# An antibody Fv against a DUF3783 domain-containing protein

The starting design is an antibody Fv that lays its long CDR-H3 across a strand and the neighbouring helices of its target, a DUF3783 domain-containing protein from Lachnospiraceae. The other VH loops meet a target loop, while VL rests against helices. All structures and outcomes here are computational predictions, and none has been tested experimentally.

Target: MEKKILYIHRKDVDKVNKVRGVAIIRKIRLLSAPEEEILSLPEDAELLKFIGFSPKEVGEFLTDLKKLGIRVDLKCMETEHNRDWSLLQLYKELEEEHQYMTARRQEQQNEENPS

Starting design: VH: QVQLVQSGAEVKKPGSSVKVSCKASGGTFSNDIISWVRQAPGQGLEWMGWIIPIRGSTNYAQKFQGRVIITADESSNTAYMELNSLKSEDTAVYYCAKPKKHSASVESYPAILILDIWGQGTMVTVSS VL: DIVLTQTPLSLPVSLGDQASISCRSSQSFENEFFPNYVHWYLQKPGQSPKLLIYKNDFRESGVPDRFSGSGSGTDFTLKISRVEAEDLGVYFCSQGGEDGTLTFGAGTKLELK

Here is the predicted structure of the unmutated complex.
């Protein structure tokens, strides 16, 4: 299956160019989303979607980004379950999970190491 | 909160088939993955497969490939597991189970295999 | 293709003891972005399994803080700081494969001495 990414950063064009550069070097196809869908996201929205990747291949791509000092918090793999989600739905689910897990981790650490 | 309610206990003869049902109560199967897990008496848990009801997509454990058929009826919020060519070693409690919520993130893939909600179990006895 | 090895298979305790259960995965660590995740279930006699810990160390809603999970790579541990009577039963670890399959460990029976 052909490997593809959808990468969106509503504000940081330099970061977009760097992420796309890694994809081009690895012969990964770049997808775009309709402008209407992108505009429905928060003004500072960033997300990365992998299509046709194995977990190993995702890890290799993210390692390349890390070597360039690039971190993307909201990232997903396309599945049969999520392939029809709108971009906004996808973003909201990723953001909610990220916030929940961050808060849950902090809460458990506080319980284990009370001041 | 969704509950999973399974069909009642069954007694079967070797060589026959069984079909166990699993109905969502207090919610729907929409956007779910439903897994089937069995447990022989005094033994551990054994995953058999799953279905994505809205898509009809299935994934079966290698051991059961060719003998198990997992289906779903979205309109009735019911999943089914059919096991064919029954043998005495198929005597077990059969569970359906699902996650409360699917995760889309890379960090949680394949978190779809976290089984938060379990049915009550269906005892299937295969005896001559 | 994943094998989960739980030790011990039987763990006799007195109430109030600390208990520790190990789960070892045959799947080696692939990379930092896809860590090996293990989930823990408790099955009390006559009941369906219940999720306790997911993604190594997150407690499911309603699970007491005496339960904690830890581990990384291929070695994972469930700890109970002070065993209570309601904690008795069989503990299973589980792991999902990248092909969407699911594997369970053989189980650890936590029982009174």
């Amino acid at each position: 299956m052909e490997k593809k990414i959808l990468y969106i950063h509503r504000k940081d064009v330099d970061k977009v160019n760097k992420v796309r550069g890694v994809a081009i070097i690895r012969k990964i196809r770049l997808l775009s989303a309709p402008e209407e869908e992108i505009l429905s996201l928060p003004e500072d929205a960033e997300l990365l979607k992998f299509i046709g990747f194995s977990p190993k291949e995702v890890g290799e791509f993210l390692t390349d980004l890390k070597k360039l000092g690039i971190r993307v918090d909201l990232k997903c793999m396309e599945t049969e379950h999520n392939r029809d989600w709108s971009l906004l739905q996808l973003y909201k689910e990723l953001e909610e999970e990220h916030q929940y897990m961050t808060a849950r981790r902090q809460e458990q650490q506080n319980e284990e190491n009370p001041s | 909160q969704v509950q999973l309610v399974q069909s009642g206990a069954e007694v079967k003869k070797p060589g026959s088939s069984v079909k166990v049902s699993c109905k969502a109560s207090g919610g729907t199967f929409s956007n779910d993955i439903i897994s089937w897990v069995r447990q022989a008496p005094g033994q551990g848990l054994e995953w058999m497969g799953w279905i994505i009801p809205i898509r009809g997509s299935t994934n079966y454990a290698q051991k059961f490939q060719g003998r198990v058929i997992i289906t779903a009826d979205e309109s009735s919020n019911t999943a089914y597991m059919e096991l064919n060519s029954l043998k005495s070693e198929d005597t077990a409690v059969y569970y359906c189970a699902k996650p409360k919520k699917h995760s889309a993130s890379v960090e949680s893939y394949p978190a779809i295999l976290i089984l938060d909600i379990w049915g009550q179990g269906t005892m299937v006895t295969v005896s001559s | 293709d994943i094998v989960l090895t739980q030790t011990p298979l039987s763990l006799p305790v007195s109430l109030g003891d600390q208990a520790s259960i190990s789960c070892r995965s045959s799947q080696s660590f692939e990379n930092e972005f896809f860590p090996n995740y293990v989930h823990w279930y408790l099955q009390k006699p006559g009941q369906s399994p219940k999720l306790l810990i997911y993604k190594n160390d997150f407690r499911e809603s309603g699970v007491p803080d005496r339960f904690s999970g830890s581990g990384s790579g291929t070695d994972f541990t469930l700890k109970i700081s002070r065993v209570e009577a309601e904690d008795l039963g069989v503990y299973f670890c589980s792991q999902g494969g990248e092909d969407g399959t699911l594997t369970f460990g053989a189980g650890t029976k936590l029982e009174l001495k």

Numbering runs sequentially along each chain and follows no antibody scheme. Binder residues are marked VH or VL, and unmarked residues are the target's. Each step mutates the template, meaning the best design so far, and is compared with it.

## The His81 loop and the Met101 helix

Step 1 is VH H102F, in CDR-H3, where the histidine rests against the target's His81. Predicted binding stays about the same, so the template stands. The phenylalanine also lies against His81, which suggests that this contact does not need the imidazole nitrogens.

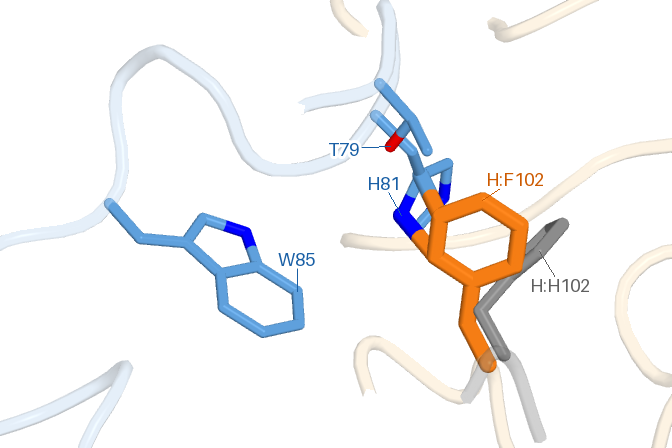
VH H102F near Thr79, His81 and Trp85, with the old side chain gray, the new one orange and target residues blue. Each close-up shows one of several predicted models, with close polar atoms joined by dashes; the discussion ignores those that don't recur across predictions.

Step 2, VH I52K, replaces a CDR-H2 isoleucine that only grazes Glu80. It has little effect on predicted binding and is not kept. The lysine also just brushes Glu80 and forms no salt bridge. Opposite charges apparently need more than proximity to be useful.

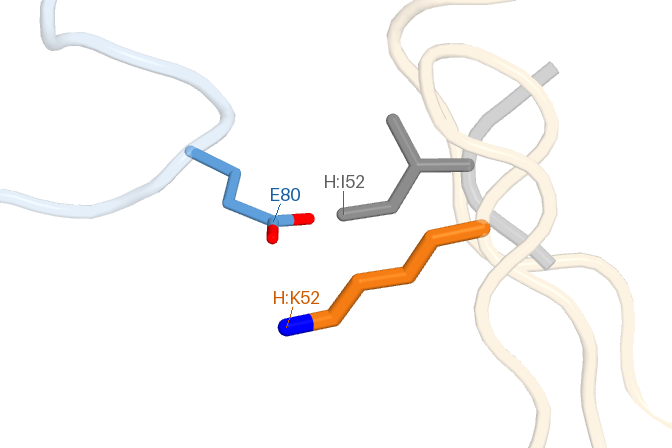
VH I52K beside the target's Glu80.

Step 3 is VL F58K, in CDR-L2, where the ring lies against Met101, Arg104 and Arg105. The mutation is predicted to diminish binding sharply and is dropped. The variant has no reliable pose, so its contacts are unknown. A plausible explanation is that a ring suits methionine and the hydrocarbon stems of arginines, whereas lysine brings positive charge to an already positive patch.

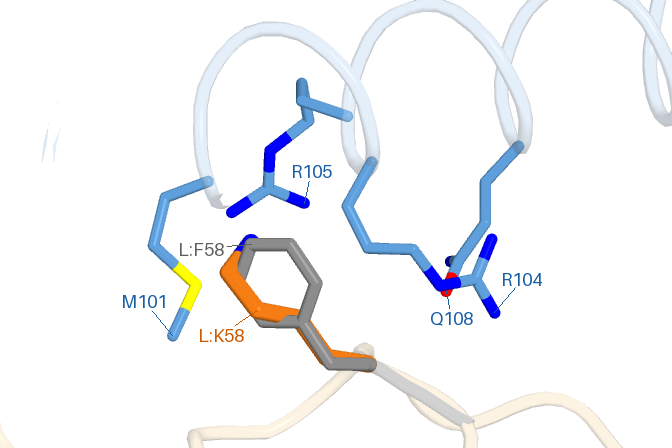
VL F58K, with the variant laid onto the template's pose, near Met101, Arg104, Arg105 and Gln108.

Step 4, VH N31D, changes a CDR-H1 asparagine that leans on His81 and hydrogen bonds to it through its own backbone. Modelled binding is essentially unchanged, and the asparagine stays. Aspartate loses the packing but keeps the backbone bond, so the side chain probably contributes little here.

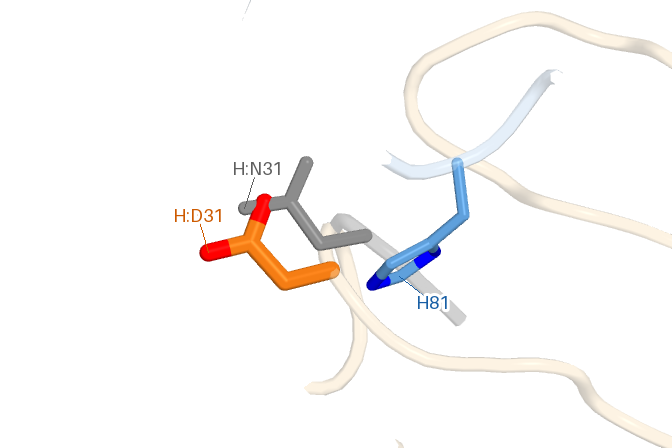
VH N31D beside the target's His81.

Step 5 is VH R55Y, in CDR-H2. The arginine forms a salt bridge with Asp84 and a hydrogen bond to the backbone of Glu80. Tyrosine is predicted to diminish binding, and the template keeps arginine. No dependable pose emerges, but a neutral ring cannot supply the charge pairing, which may account for the loss.

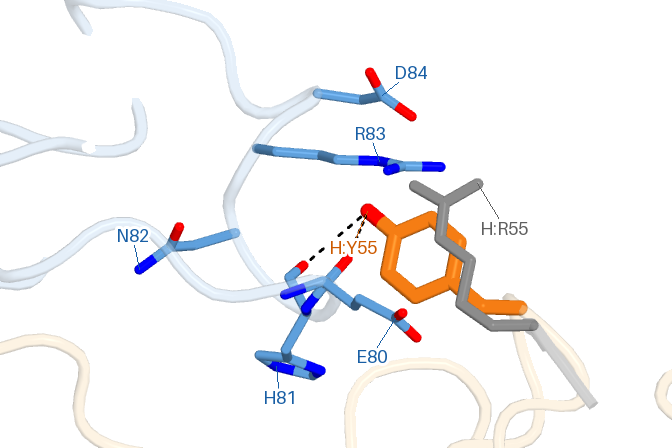
VH R55Y with the target's Glu80, His81, Asn82, Arg83 and Asp84.

Step 6, VL K55E, reverses the charge of a CDR-L2 lysine that touches Met101. Binding is predicted to diminish greatly, so the mutation is discarded. This variant cannot be placed with confidence, and the Met101 contact alone hardly explains so large an effect. Repulsion from nearby Glu97 is one possibility.

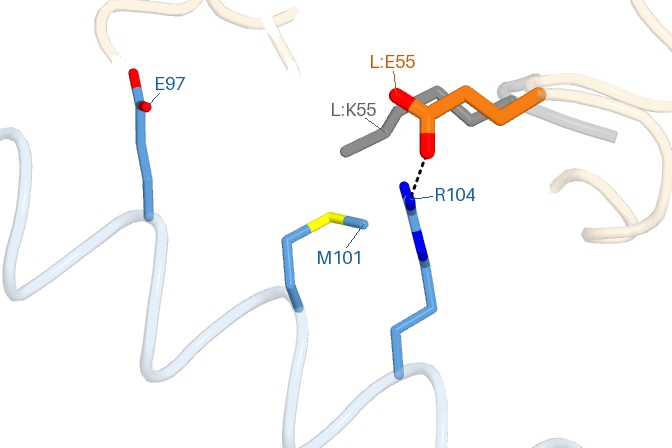
VL K55E near the target's Glu97, Met101 and Arg104.

Step 7 combines VH N31H+Y109N. The asparagine contacts His81, while the CDR-H3 tyrosine covers Pro55, Met77 and Thr79. The pair leaves predicted binding about level and is not carried forward. VH His31 only skims His81 and Asp84, and VH Asn109 scarcely reaches Met77. The contacts do not explain why losing this packing costs so little.

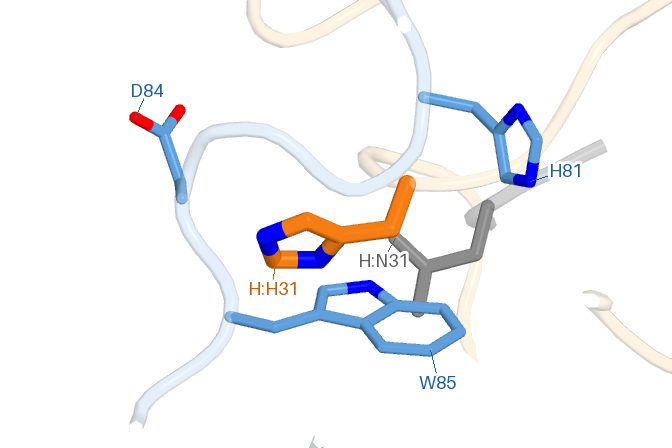
VH N31H, one mutation of the pair, near His81, Asp84 and Trp85.

## Trp85 and the adjoining loop

Step 8 is VH A104P, at a CDR-H3 alanine that sits against Trp85. Proline is predicted to boost binding, and this design becomes the template. The new ring keeps Trp85 and also reaches Leu90, Glu93 and Leu94, while a main-chain hydrogen bond forms with the backbone of Met77. Proline probably fills this largely hydrophobic hollow better than a methyl group does. Its restricted backbone may also help hold the long loop in shape.

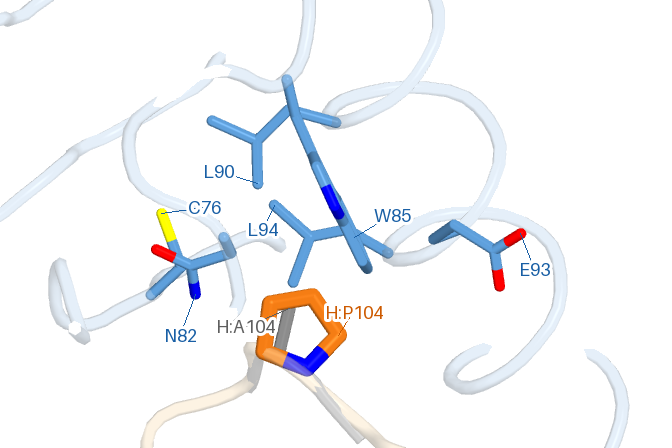
VH A104P among the target's Cys76, Asn82, Trp85, Leu90, Glu93 and Leu94.

Step 9, VH H102Y, returns to the histidine that rests on His81. The prediction shows no real change in binding, so the template is retained. Tyrosine nevertheless lies against both His81 and Trp85 and hydrogen bonds to Thr79 and Asn82. Polar groups must give up water to bond with each other, which may offset the gain from the new contacts.

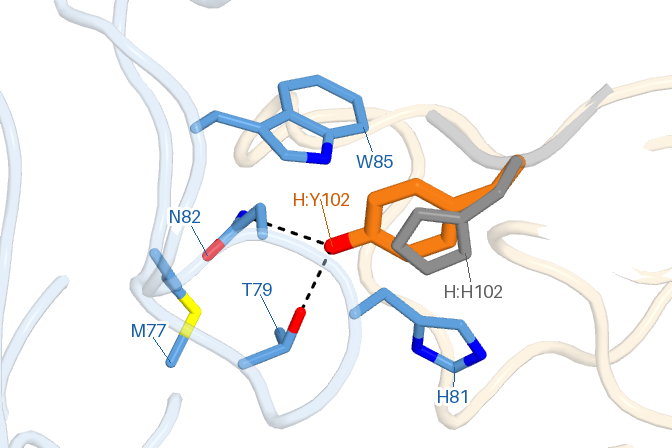
VH H102Y with the target's Met77, Thr79, His81, Asn82 and Trp85.

Step 10 pairs VH R55S+H102N. In this template the arginine bridges to Asp84, bonds to the Glu80 backbone, and lies along Glu80 and the similarly charged Arg83. The histidine still touches His81. Together the mutations are predicted to diminish binding, and neither is kept.

VH Ser55 hydrogen bonds to Glu80 but has no salt bridge, and VH Asn102 maintains the His81 contact. Elsewhere, VL Asp65 comes close to Glu111, another acid. Losing the arginine is the likeliest cause, given step 5, although this pair cannot separate the two effects.

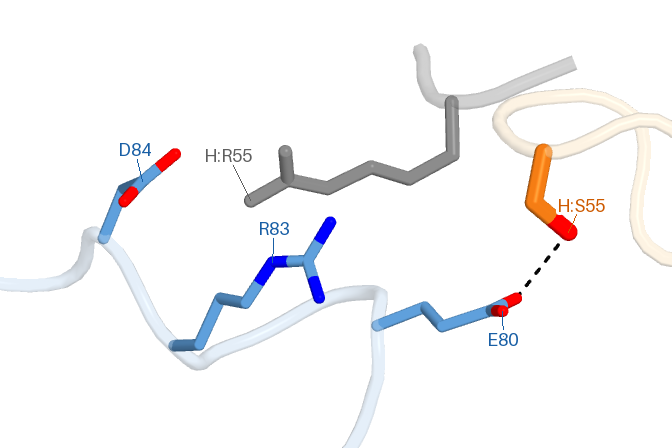
VH R55S, one mutation of the pair, near Glu80, Arg83 and Asp84.

## The CDR-H3 tip and its flanking loops

Step 11 is VH S103Y, replacing a serine that hydrogen bonds to Glu97. The outcome is a predicted boost in binding, and the tyrosine joins VH Pro104 in the template. Its ring spreads over Glu97 and Met101, and the backbone of VH Ser105 picks up a hydrogen bond to Glu97.

In exchange, VH Pro104 loses its Met77 bond and Leu90 contact, and VL Phe58 no longer touches Met101. Broad coverage of the helix seems to be worth more than these contacts and the original serine bond.

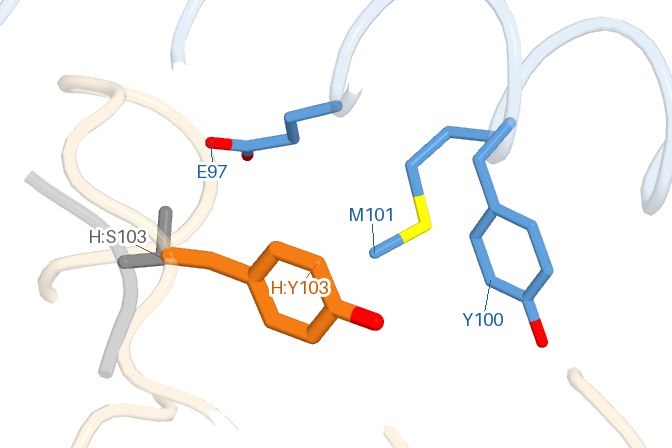
VH S103Y beside the target's Glu97, Tyr100 and Met101.

Step 12, VH V106D, changes a valine that nestles among Phe50, Val58, Lys75 and Cys76 and pairs its backbone with that of Lys75. This is predicted to diminish binding severely, so the valine stays. The aspartate makes none of those contacts and ends up near the negatively charged Glu97.

Its neighbours change too. VH Glu107 loses its salt bridge to Lys75, VH Ser108 loses its bond to Glu97, VH Tyr103 trades Met101 for Glu96 and Tyr100, and VH Pro104 now touches Cys76. Burying a carboxylate in a greasy pocket is costly, and the loop probably rearranges to avoid it.

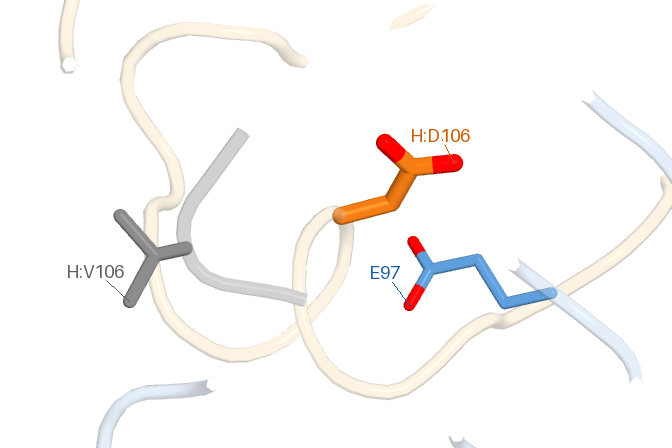
VH V106D, with the old binder laid onto the new pose, near the target's Glu97.

Step 13 combines VH I52L+H102Y. In the current template the isoleucine rests on Glu80 and His81, and the histidine on His81 and Trp85. The pair is predicted to boost binding greatly, and both mutations enter the template. Each new residue retains its predecessor's packing partners, and VH Tyr102 adds hydrogen bonds to Thr79 and Asn82. VH Asn31 also settles against His81 and bonds to its backbone.

Neither mutation can take the credit alone. Tyrosine makes the same contacts in step 9 with no clear benefit, and leucine has not been tried by itself. The two may cooperate in fitting around His81, or the effect may depend on VH Tyr103, which is absent in step 9.

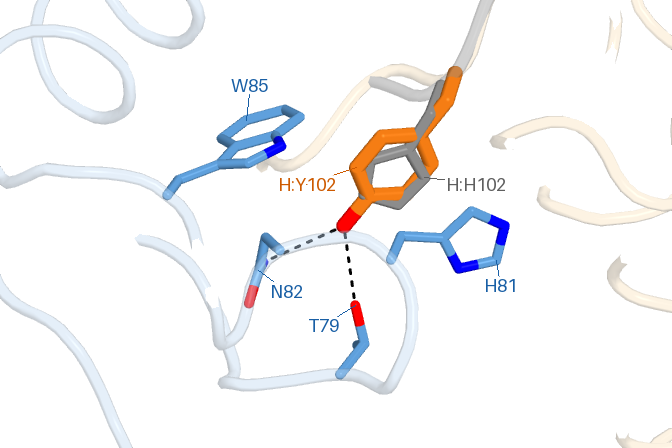
VH H102Y, one mutation of the pair, with Thr79, His81, Asn82 and Trp85.

Step 14 is VL F34R+D57E. The CDR-L1 phenylalanine covers Pro55, Val58 and Met77, while the CDR-L2 aspartate forms a salt bridge with Arg105 and bonds to Gln108 through its backbone. Predicted binding diminishes steeply, and the template is unchanged.

VL Glu57 preserves both of the aspartate's interactions, but VL Arg34 finds no stable partner. VL Phe33 gains a contact with Thr63, while VL Phe29 leaves Lys56 and VH Asn31 loses its packing on His81. The contacts point to the swap of a ring for a charge at a hydrophobic patch, though neither mutation is tested separately.

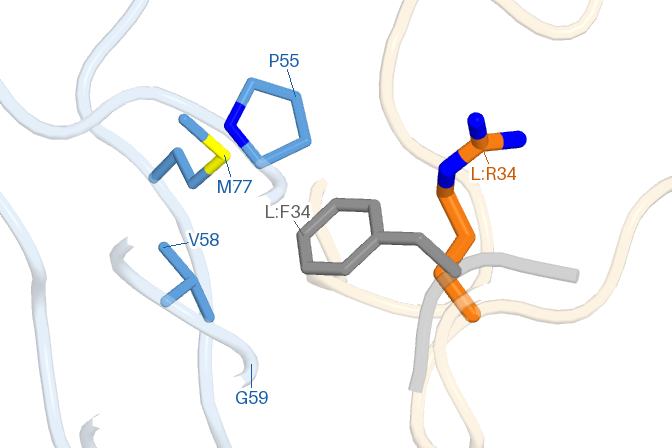
VL F34R, one mutation of the pair, near Pro55, Val58, Gly59 and Met77.

Step 15, VH S105G, changes a serine that hydrogen bonds to Glu97 through both its backbone and its hydroxyl. Glycine is predicted to diminish binding and is not adopted. Only the backbone bond survives, and VH Val106 loses touch with Phe50, as does VL Phe29 with Lys56. The missing hydroxyl probably matters, and glycine's flexibility may also loosen the neighbouring valine.

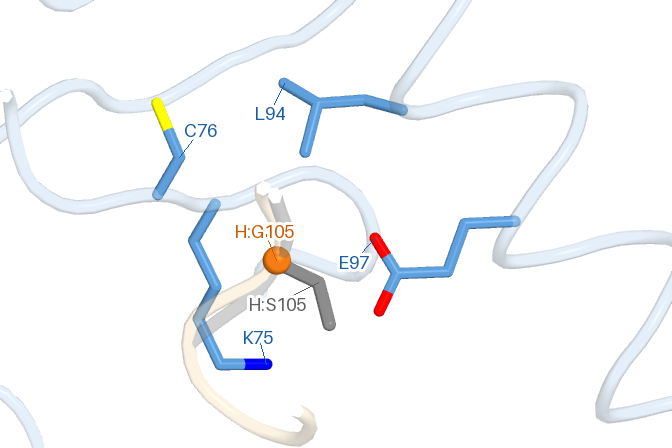
VH S105G near the target's Lys75, Cys76, Leu94 and Glu97.

## The whole interface

The best design is the template from step 13, carrying VH I52L+H102Y+S103Y+A104P with VL unchanged. Together these mutations are predicted to boost binding greatly over the start, and the interface is modelled with confidence.

Final design: VH: QVQLVQSGAEVKKPGSSVKVSCKASGGTFSNDIISWVRQAPGQGLEWMGWILPIRGSTNYAQKFQGRVIITADESSNTAYMELNSLKSEDTAVYYCAKPKKYYPSVESYPAILILDIWGQGTMVTVSS VL: DIVLTQTPLSLPVSLGDQASISCRSSQSFENEFFPNYVHWYLQKPGQSPKLLIYKNDFRESGVPDRFSGSGSGTDFTLKISRVEAEDLGVYFCSQGGEDGTLTFGAGTKLELK

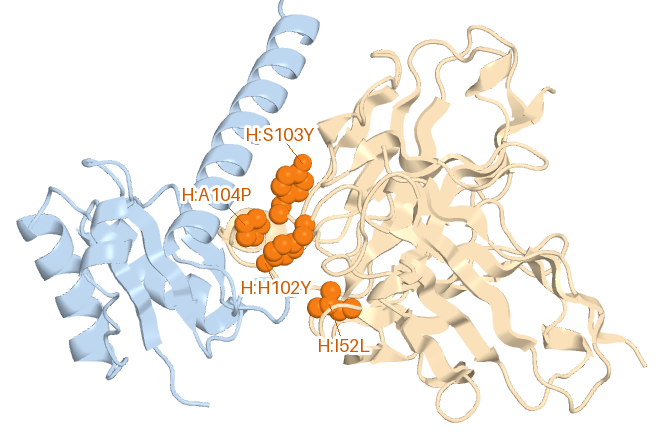
The final complex, with the target pale blue, the binder pale orange and the side chains that differ from the start as orange spheres.

The predictions favor a CDR-H3 that combines close packing with well-placed hydrogen bonds. That means tyrosine at VH 103 over Glu97 and Met101, proline at VH 104 against Trp85 and Leu94, serine at VH 105 bonding to Glu97, and a hydrophobic valine at VH 106 beside Phe50 and Val58. At the His81 loop, they favor VH Leu52 and VH Tyr102 together, with VH Arg55 retained opposite Asp84. On the light chain, they favor keeping VL Phe58, VL Lys55 and, less certainly, VL Phe34. VH 31 and VH 109 appear more tolerant in the starting design, although the latter is only changed as part of a pair.

The changes to avoid, by these predictions, are putting charges in place of hydrophobic contacts at VH 106, VL 58 and probably VL 34, reversing the charge at VL 55, and giving up VH Arg55 or the hydroxyl of VH Ser105.